# Nanobody mutations at the surface of a Hyphomonas BLUF protein

The nanobody covered a patch of β-strands, an adjacent helix and nearby loops on a BLUF domain-containing protein from Hyphomonas. This surface mixed hydrophobic side chains with polar and charged ones. All structures and binding effects were computed, and none was measured.

Target sequence: MFRLIYVSTAKFGLAETDLSNILEEATTANAQRGITGALLFNGLNFLQLLEGEQRDVRETYQRIVRDPRHTSVVTILQEDADERVFPDWSMQLKARPSTANPDFGDGTDFSDVTGRGMPEHLSRIFGNFDTLKG

Starting nanobody: EVQLLESGGGEVQPGGSLRLSCAASGFTDEIILMSWYRQAPGKQREWVSTIFTDGEAHYAESVKGRFTISRDNAKNTLYLQMSSLRAEDTAVYYCAALVVNYRGYNLVLYWGQGTLVTVKP

Backbone model:
């Protein structure tokens, strides 16, 4: 099992329909490749965890890097893992409204993601992402 | 003013060793991890290694067993001990820090200016 986490900056003016399209595309593609994970959007940045076979994750990441709906895509870490953090999620998108995008999301916080039993180092990344106010 | 300043780059023979340093200063927000990246001529910047404040370290497959990341939390200094260097390791090496920005809503990645490592043929 291989896991990759990246952070990126959403393009200016990202619309709610862009988020819906991202989720639908990622869910379909990830299911076909045996990739699971979560995608968080706090109004300015994306934070994503991808897990699966190394080749599949790396190929998926290369497509993500080229996606025009964000910029400044940066790997935070890569690791081998014994178990998936999100075995049931081809991809889950959690979005929070922000000053720049006040109408995004349904008001859901990130607790469904941060409340999972995950390794401590991942909790530090995702927990800090969740502490920000929109 | 936040700054990351890399040092320790230079020329080395294949199989040689170098130690890179990155001094972090001016950070008032919490640094949750620090990383090394590298960029070879004509290539995209690639991730090399990440270390968390508790010392947990992660490495790209291409450098596992040859590179060791470490940090001195008291000095906010990041290190990369590089050994068994190969021509493919020739690159500008960048230090980065991932910081919680409570005013700006987000995690922010700060970059150093880089230090050149050249492994001679």
């Amino acid at each position: 099992m291989f896991r990759l986490i990246y952070v990126s900056t959403a393009k200016f003016g990202l619309a709610e329909t862009d988020l819906s399209n991202i989720l639908e595309e990622a869910t379909t593609a990830n299911a076909q490749r045996g990739i699971t994970g979560a995608l968080l959007f706090n109004g300015l940045n994306f934070l994503q965890l991808l897990e699966g076979e190394q080749r599949d994750v790396r190929e998926t990441y290369q497509r993500i890097v080229r996606d025009p709906r964000h910029t400044s895509v940066v790997t935070i870490l890569q690791e081998d893992a014994d178990e998936r953090v999100f075995p049931d999620w081809s991809m889950q998108l959690k979005a929070r409204p922000s000053t720049a995008n006040p109408d995004f999301g349904d008001g859901t916080d990130f607790s469904d993601v941060t409340g999972r039993g995950m390794p401590e180092h991942l909790s530090r990344i995702f927990g800090n992402f969740d502490t920000l106010k929109g | 003013e936040v700054q990351l300043l890399e040092s320790g780059g230079g020329e080395v023979q294949p199989g040689g060793s170098l130690r890179l340093s990155c001094a972090a200063s001016g950070f008032t927000d919490e640094i949750i991890l620090m990383s090394w990246y590298r960029q070879a001529p004509g290539k995209q910047r690639e991730w090399v290694s990440t270390i968390f404040t508790d010392g947990e370290a992660h490495y790209a497959e291409s450098v596992k067993g040859r590179f060791t990341i470490s940090r001195d939390n008291a000095k906010n200094t990041l290190y990369l001990q590089m050994s068994s260097l190969r021509a493919e390791d020739t690159a500008v090496y960048y230090c980065a820090a991932l910081v919680v920005n409570y005013r700006g809503y987000n995690l922010v990645l700060y970059w150093g200016q880089g230090t050149l490592v050249t492994v001679k043929p």

Numbering is sequential along each chain and follows no antibody scheme.

## Design 1: I32→Q

Binder I32, in CDR1, rested against target N128. With glutamine there, predicted affinity was lower than for the starting nanobody, which remained the running best. Q32 still met N128, but binder L33 lost target I125 and binder W47 lost its hydrogen bond to the target I76 backbone, suggesting a shifted fit.

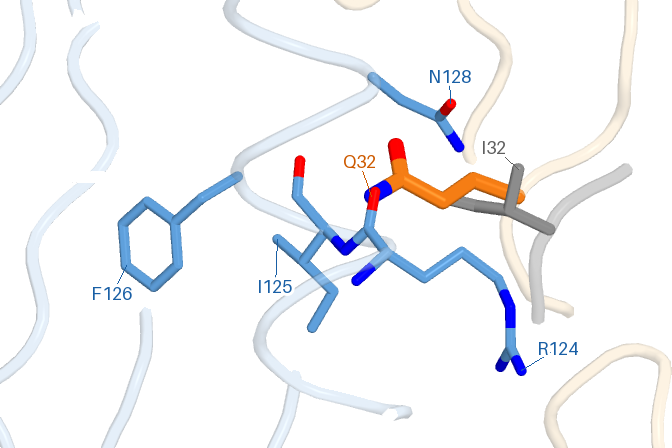
I32→Q near target I125 and N128, with the old side chain gray, the new one orange and target residues blue. These views use one predicted model apiece and draw its polar contacts as dashes; the description keeps to bonds found in a majority of the models.

## Design 2: Y102→R

Arginine replaced a CDR3 tyrosine that only grazed target L132. The design was predicted to bind better and became the running best. R102 made the same marginal contact, so the contacts did not explain the gain.

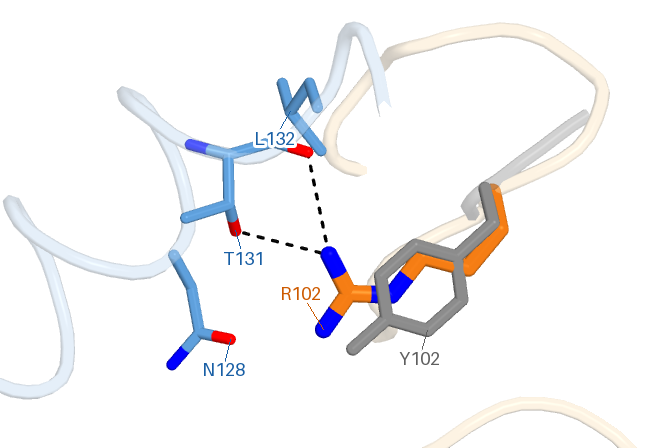
Y102→R beside target N128, T131 and L132.

## Design 3: L33→F

CDR1 residue L33, lying against target I76 and I125, was enlarged to phenylalanine. Predicted affinity was far lower, and leucine was kept. The ring reached both isoleucines, but binder K64 lost its salt bridge to target D80. The extra bulk may have displaced the nanobody.

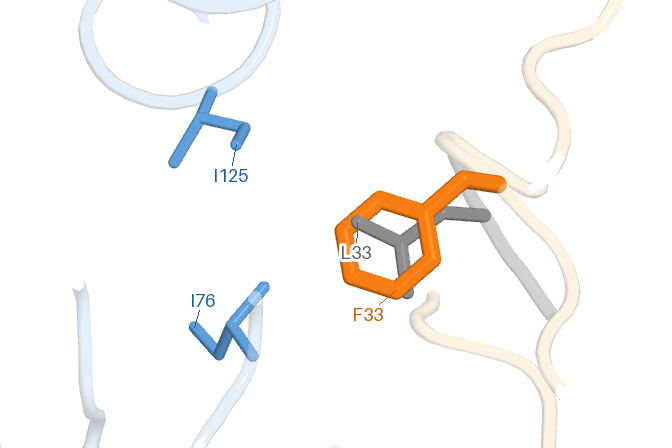
L33→F with target I76 and I125.

## Design 4: E56→D and V100→I

In CDR2, E56 hydrogen-bonded to target H121 and formed a salt bridge with target R124; in CDR3, V100 touched target N128. The double mutant was predicted to bind worse and was dropped. The shorter D56 kept R124 but lost H121, while I100 added target L132. Other contacts rearranged, and neither mutation could be blamed individually.

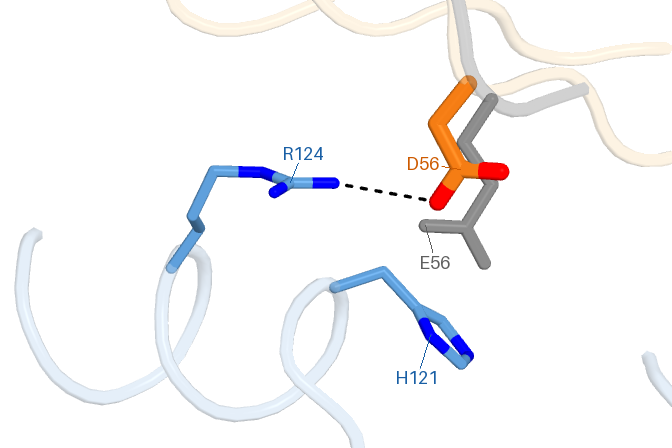
E56→D with target H121 and R124.

## Design 5: L33→N

Asparagine replaced the leucine spanning target I76 and I125. This design was predicted to bind far worse and was discarded. N33 lost I76 and scarcely reached I125. Together with the phenylalanine result, this suggested a need for a hydrophobic side chain of moderate size.

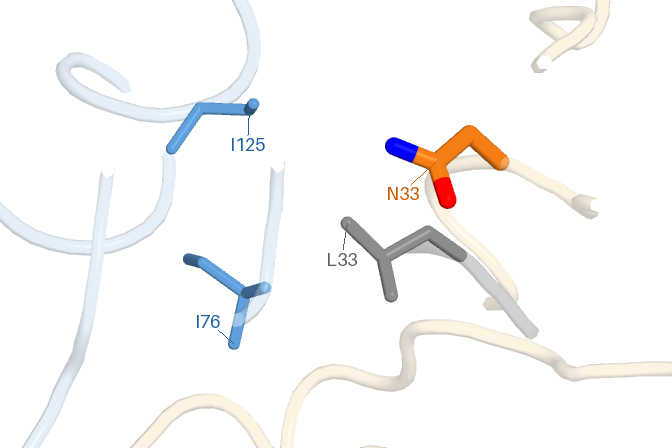
L33→N with target I76 and I125.

## Design 6: I32→V and F52→Y

Binder I32 contacted target N128, while F52 in CDR2 nestled against target L77, H121, R124 and I125. Predicted affinity was far lower with valine and tyrosine, and neither was kept. No reliable binding arrangement emerged, leaving the cause unresolved.

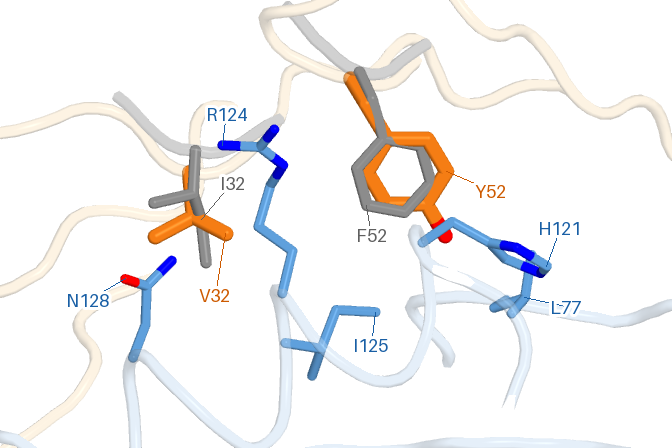
I32→V and F52→Y with target L77, H121, R124, I125 and N128.

## Design 7: E56→S and V100→Q

Serine replaced the glutamate engaging target H121 and R124, and glutamine replaced the valine beside target N128. The pair was predicted to bind worse and was set aside. S56 made no persistent contact, whereas Q100 kept N128 and hydrogen-bonded to target T131. That bond apparently could not offset the losses, which included the salt bridge to target D80.

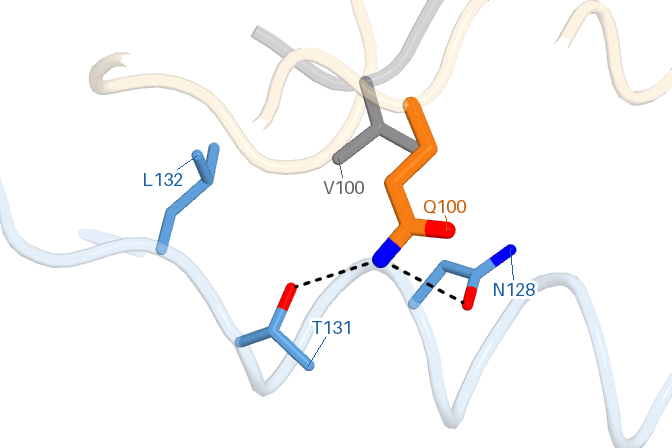
V100→Q near target N128, T131 and L132.

## Design 8: D54→Y and L107→Q

D54 in CDR2 formed a salt bridge with target R124, and L107 in CDR3 lay against target F129 and L132. Mutating both gave much lower predicted affinity, so the running best stood. Y54 touched R124 and hydrogen-bonded to the target H121 backbone, while Q107 retained only F129. Losing the charge pair, the hydrophobic packing or both may have been responsible.

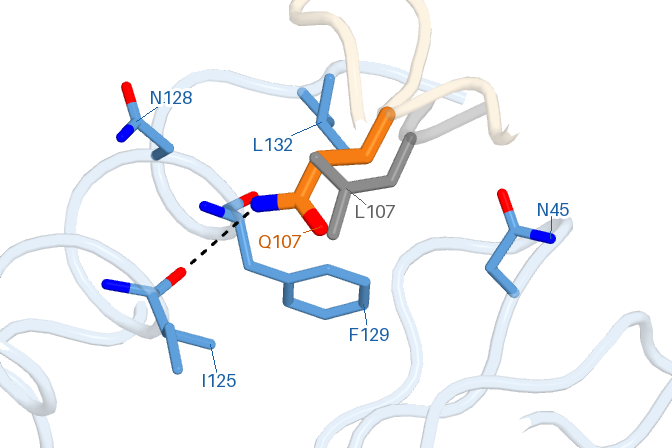
L107→Q among target N45, I125, N128, F129 and L132.

## Design 9: Y105→E

In CDR3, Y105 leaned on target L132 and K133, and its backbone hydrogen-bonded to target N42. Glutamate left predicted affinity about the same and was not adopted. E105 merely brushed N42 and L132, implying that the tyrosine contributed little overall.

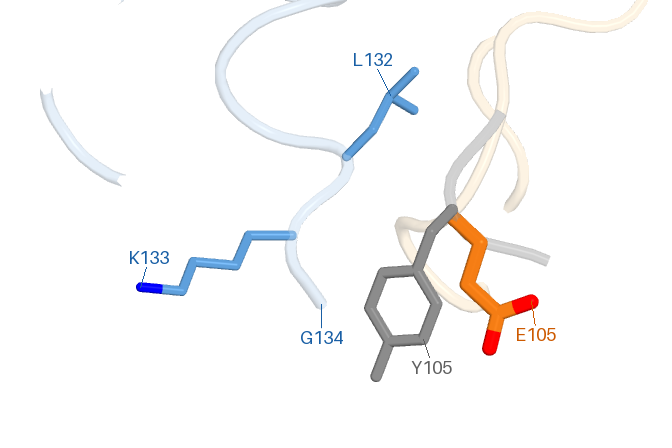
Y105→E near target L132, K133 and G134.

## Design 10: R102→Q

Binder R102, in glancing contact with target L132, became glutamine. Predicted affinity was essentially unchanged, and arginine stayed. Q102 only skimmed target K133. The earlier gain here may therefore have owed more to removing tyrosine than to adding charge.

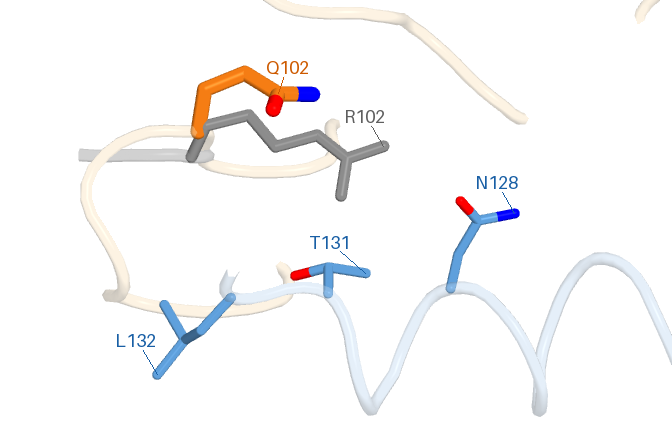
R102→Q beside target N128, T131 and L132.

## Design 11: E56→D and Y105→G

These mutations shortened the glutamate facing target H121 and R124 and removed the ring resting on target L132 and K133. The design was predicted to bind about as well as the running best, which was retained. D56 hardly reached its partners, while G105 preserved the backbone hydrogen bond to target N42. Neither original side chain appeared essential, although opposing effects could have cancelled.

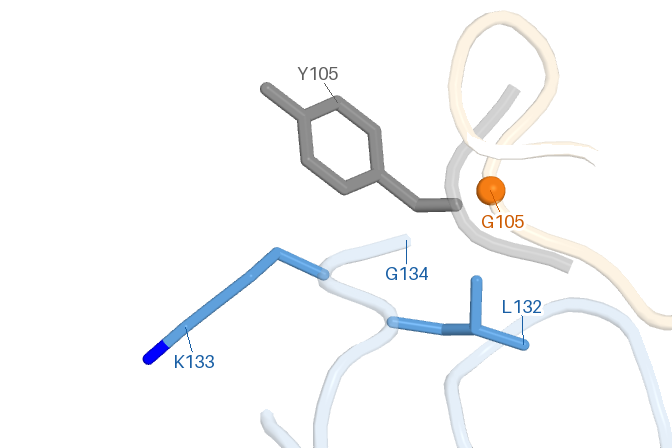
Y105→G near target L132, K133 and G134.

## Design 12: L107→F

Phenylalanine replaced the leucine contacting target F129 and L132. Predicted affinity was higher, and the mutation was carried forward alongside R102. F107 kept both partners, added target V7, L47 and N128, and hydrogen-bonded through its backbone to target N45. The larger ring probably filled a hydrophobic recess between strands and helix more completely.

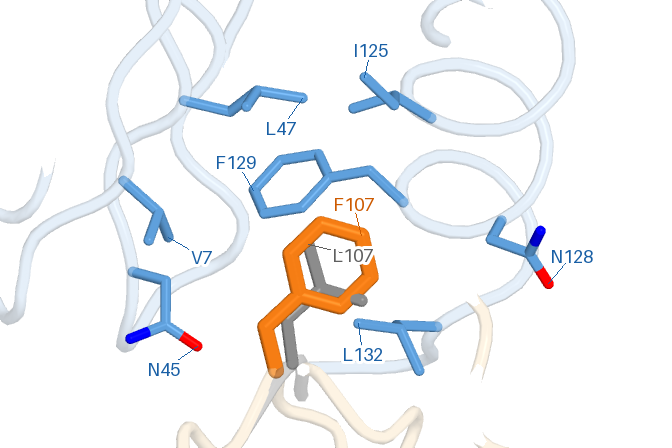
L107→F among target V7, N45, L47, N128, F129 and L132.

## Design 13: V100→I

Binder V100, next to target N128, was changed to isoleucine on its own. The result was predicted to bind worse, so valine remained. I100 kept N128 and added target L132, which did not account for the decline. The same mutation may have contributed to the outcome of design 4.

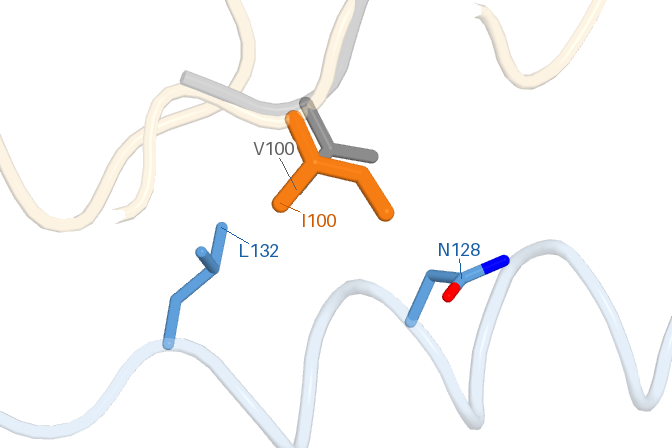
V100→I with target N128 and L132.

## Design 14: Y105→G and L109→F

Binder Y105 now touched target K133 and retained its backbone bond to target N42, while L109 in CDR3 met target V74. With glycine and phenylalanine in their places, the design was predicted to bind better and became the running best. G105 kept the bond, and F109 spread across target V7, V74 and I76. Broader hydrophobic coverage of the strands was a plausible cause, but neither mutation was tested alone.

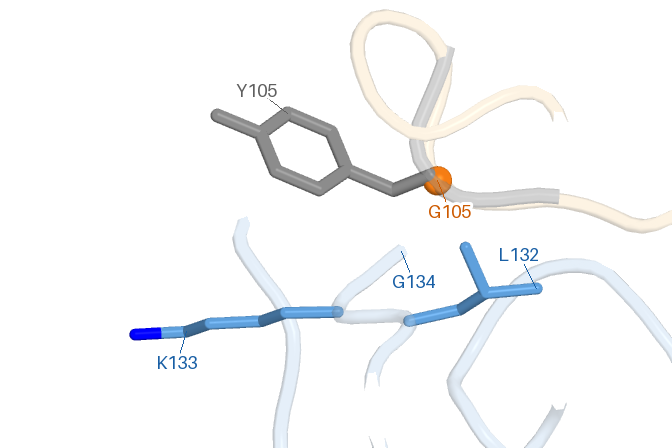
Y105→G beside target L132, K133 and G134.

## Design 15: F107→G

Glycine replaced the binder ring seated among target V7, L47, I125, N128, F129 and L132. Predicted affinity was far lower, and phenylalanine was retained. The nanobody could no longer be placed reliably on the target, probably because glycine emptied the recess and loosened CDR3.

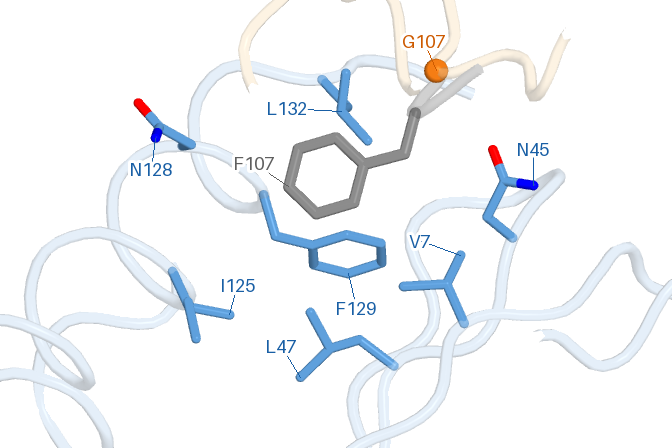
F107→G among target V7, L47, I125, N128, F129 and L132.

## Final design: Y102→R, Y105→G, L107→F and L109→F

Design 14 was the overall best, with far higher predicted affinity than the starting nanobody and a confidently modelled interface. All its mutations lay in CDR3.

Final sequence: EVQLLESGGGEVQPGGSLRLSCAASGFTDEIILMSWYRQAPGKQREWVSTIFTDGEAHYAESVKGRFTISRDNAKNTLYLQMSSLRAEDTAVYYCAALVVNRRGGNFVFYWGQGTLVTVKP

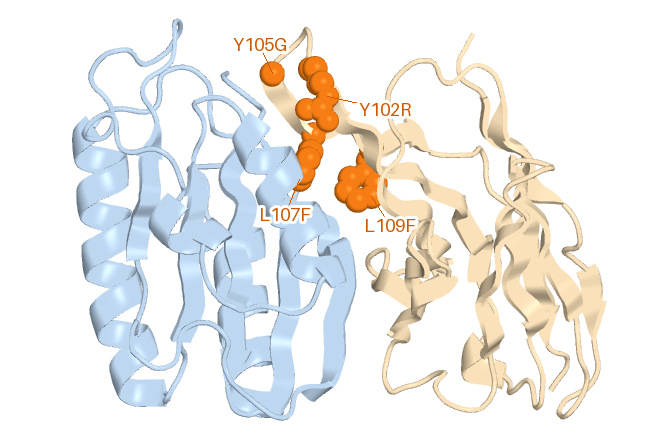
The final complex, with the target pale blue, the binder pale orange and mutated side chains as orange spheres.

The predictions favored hydrophobic coverage of the target's strands and adjoining helix. Binder position 107 gave the clearest case, with phenylalanine preferred for the recess lined by target V7, L47 and F129. Binder F109, covering target V74 and I76, was favored together with G105, whose contact needed only backbone. Leucine suited binder position 33 and valine position 100, while arginine and glutamine served similarly at 102.

Around these positions, the best model retained binder Y37, W47 and T50 hydrogen-bonded to the target strand backbone, binder F52 against the helix, and salt bridges from binder D54 and K64 to target R124 and D80, although their separate contributions were untested. The predictions argued against glycine at binder position 107, phenylalanine or asparagine at 33, glutamine at 32 and isoleucine at 100, and against the paired mutations that altered F52 or D54.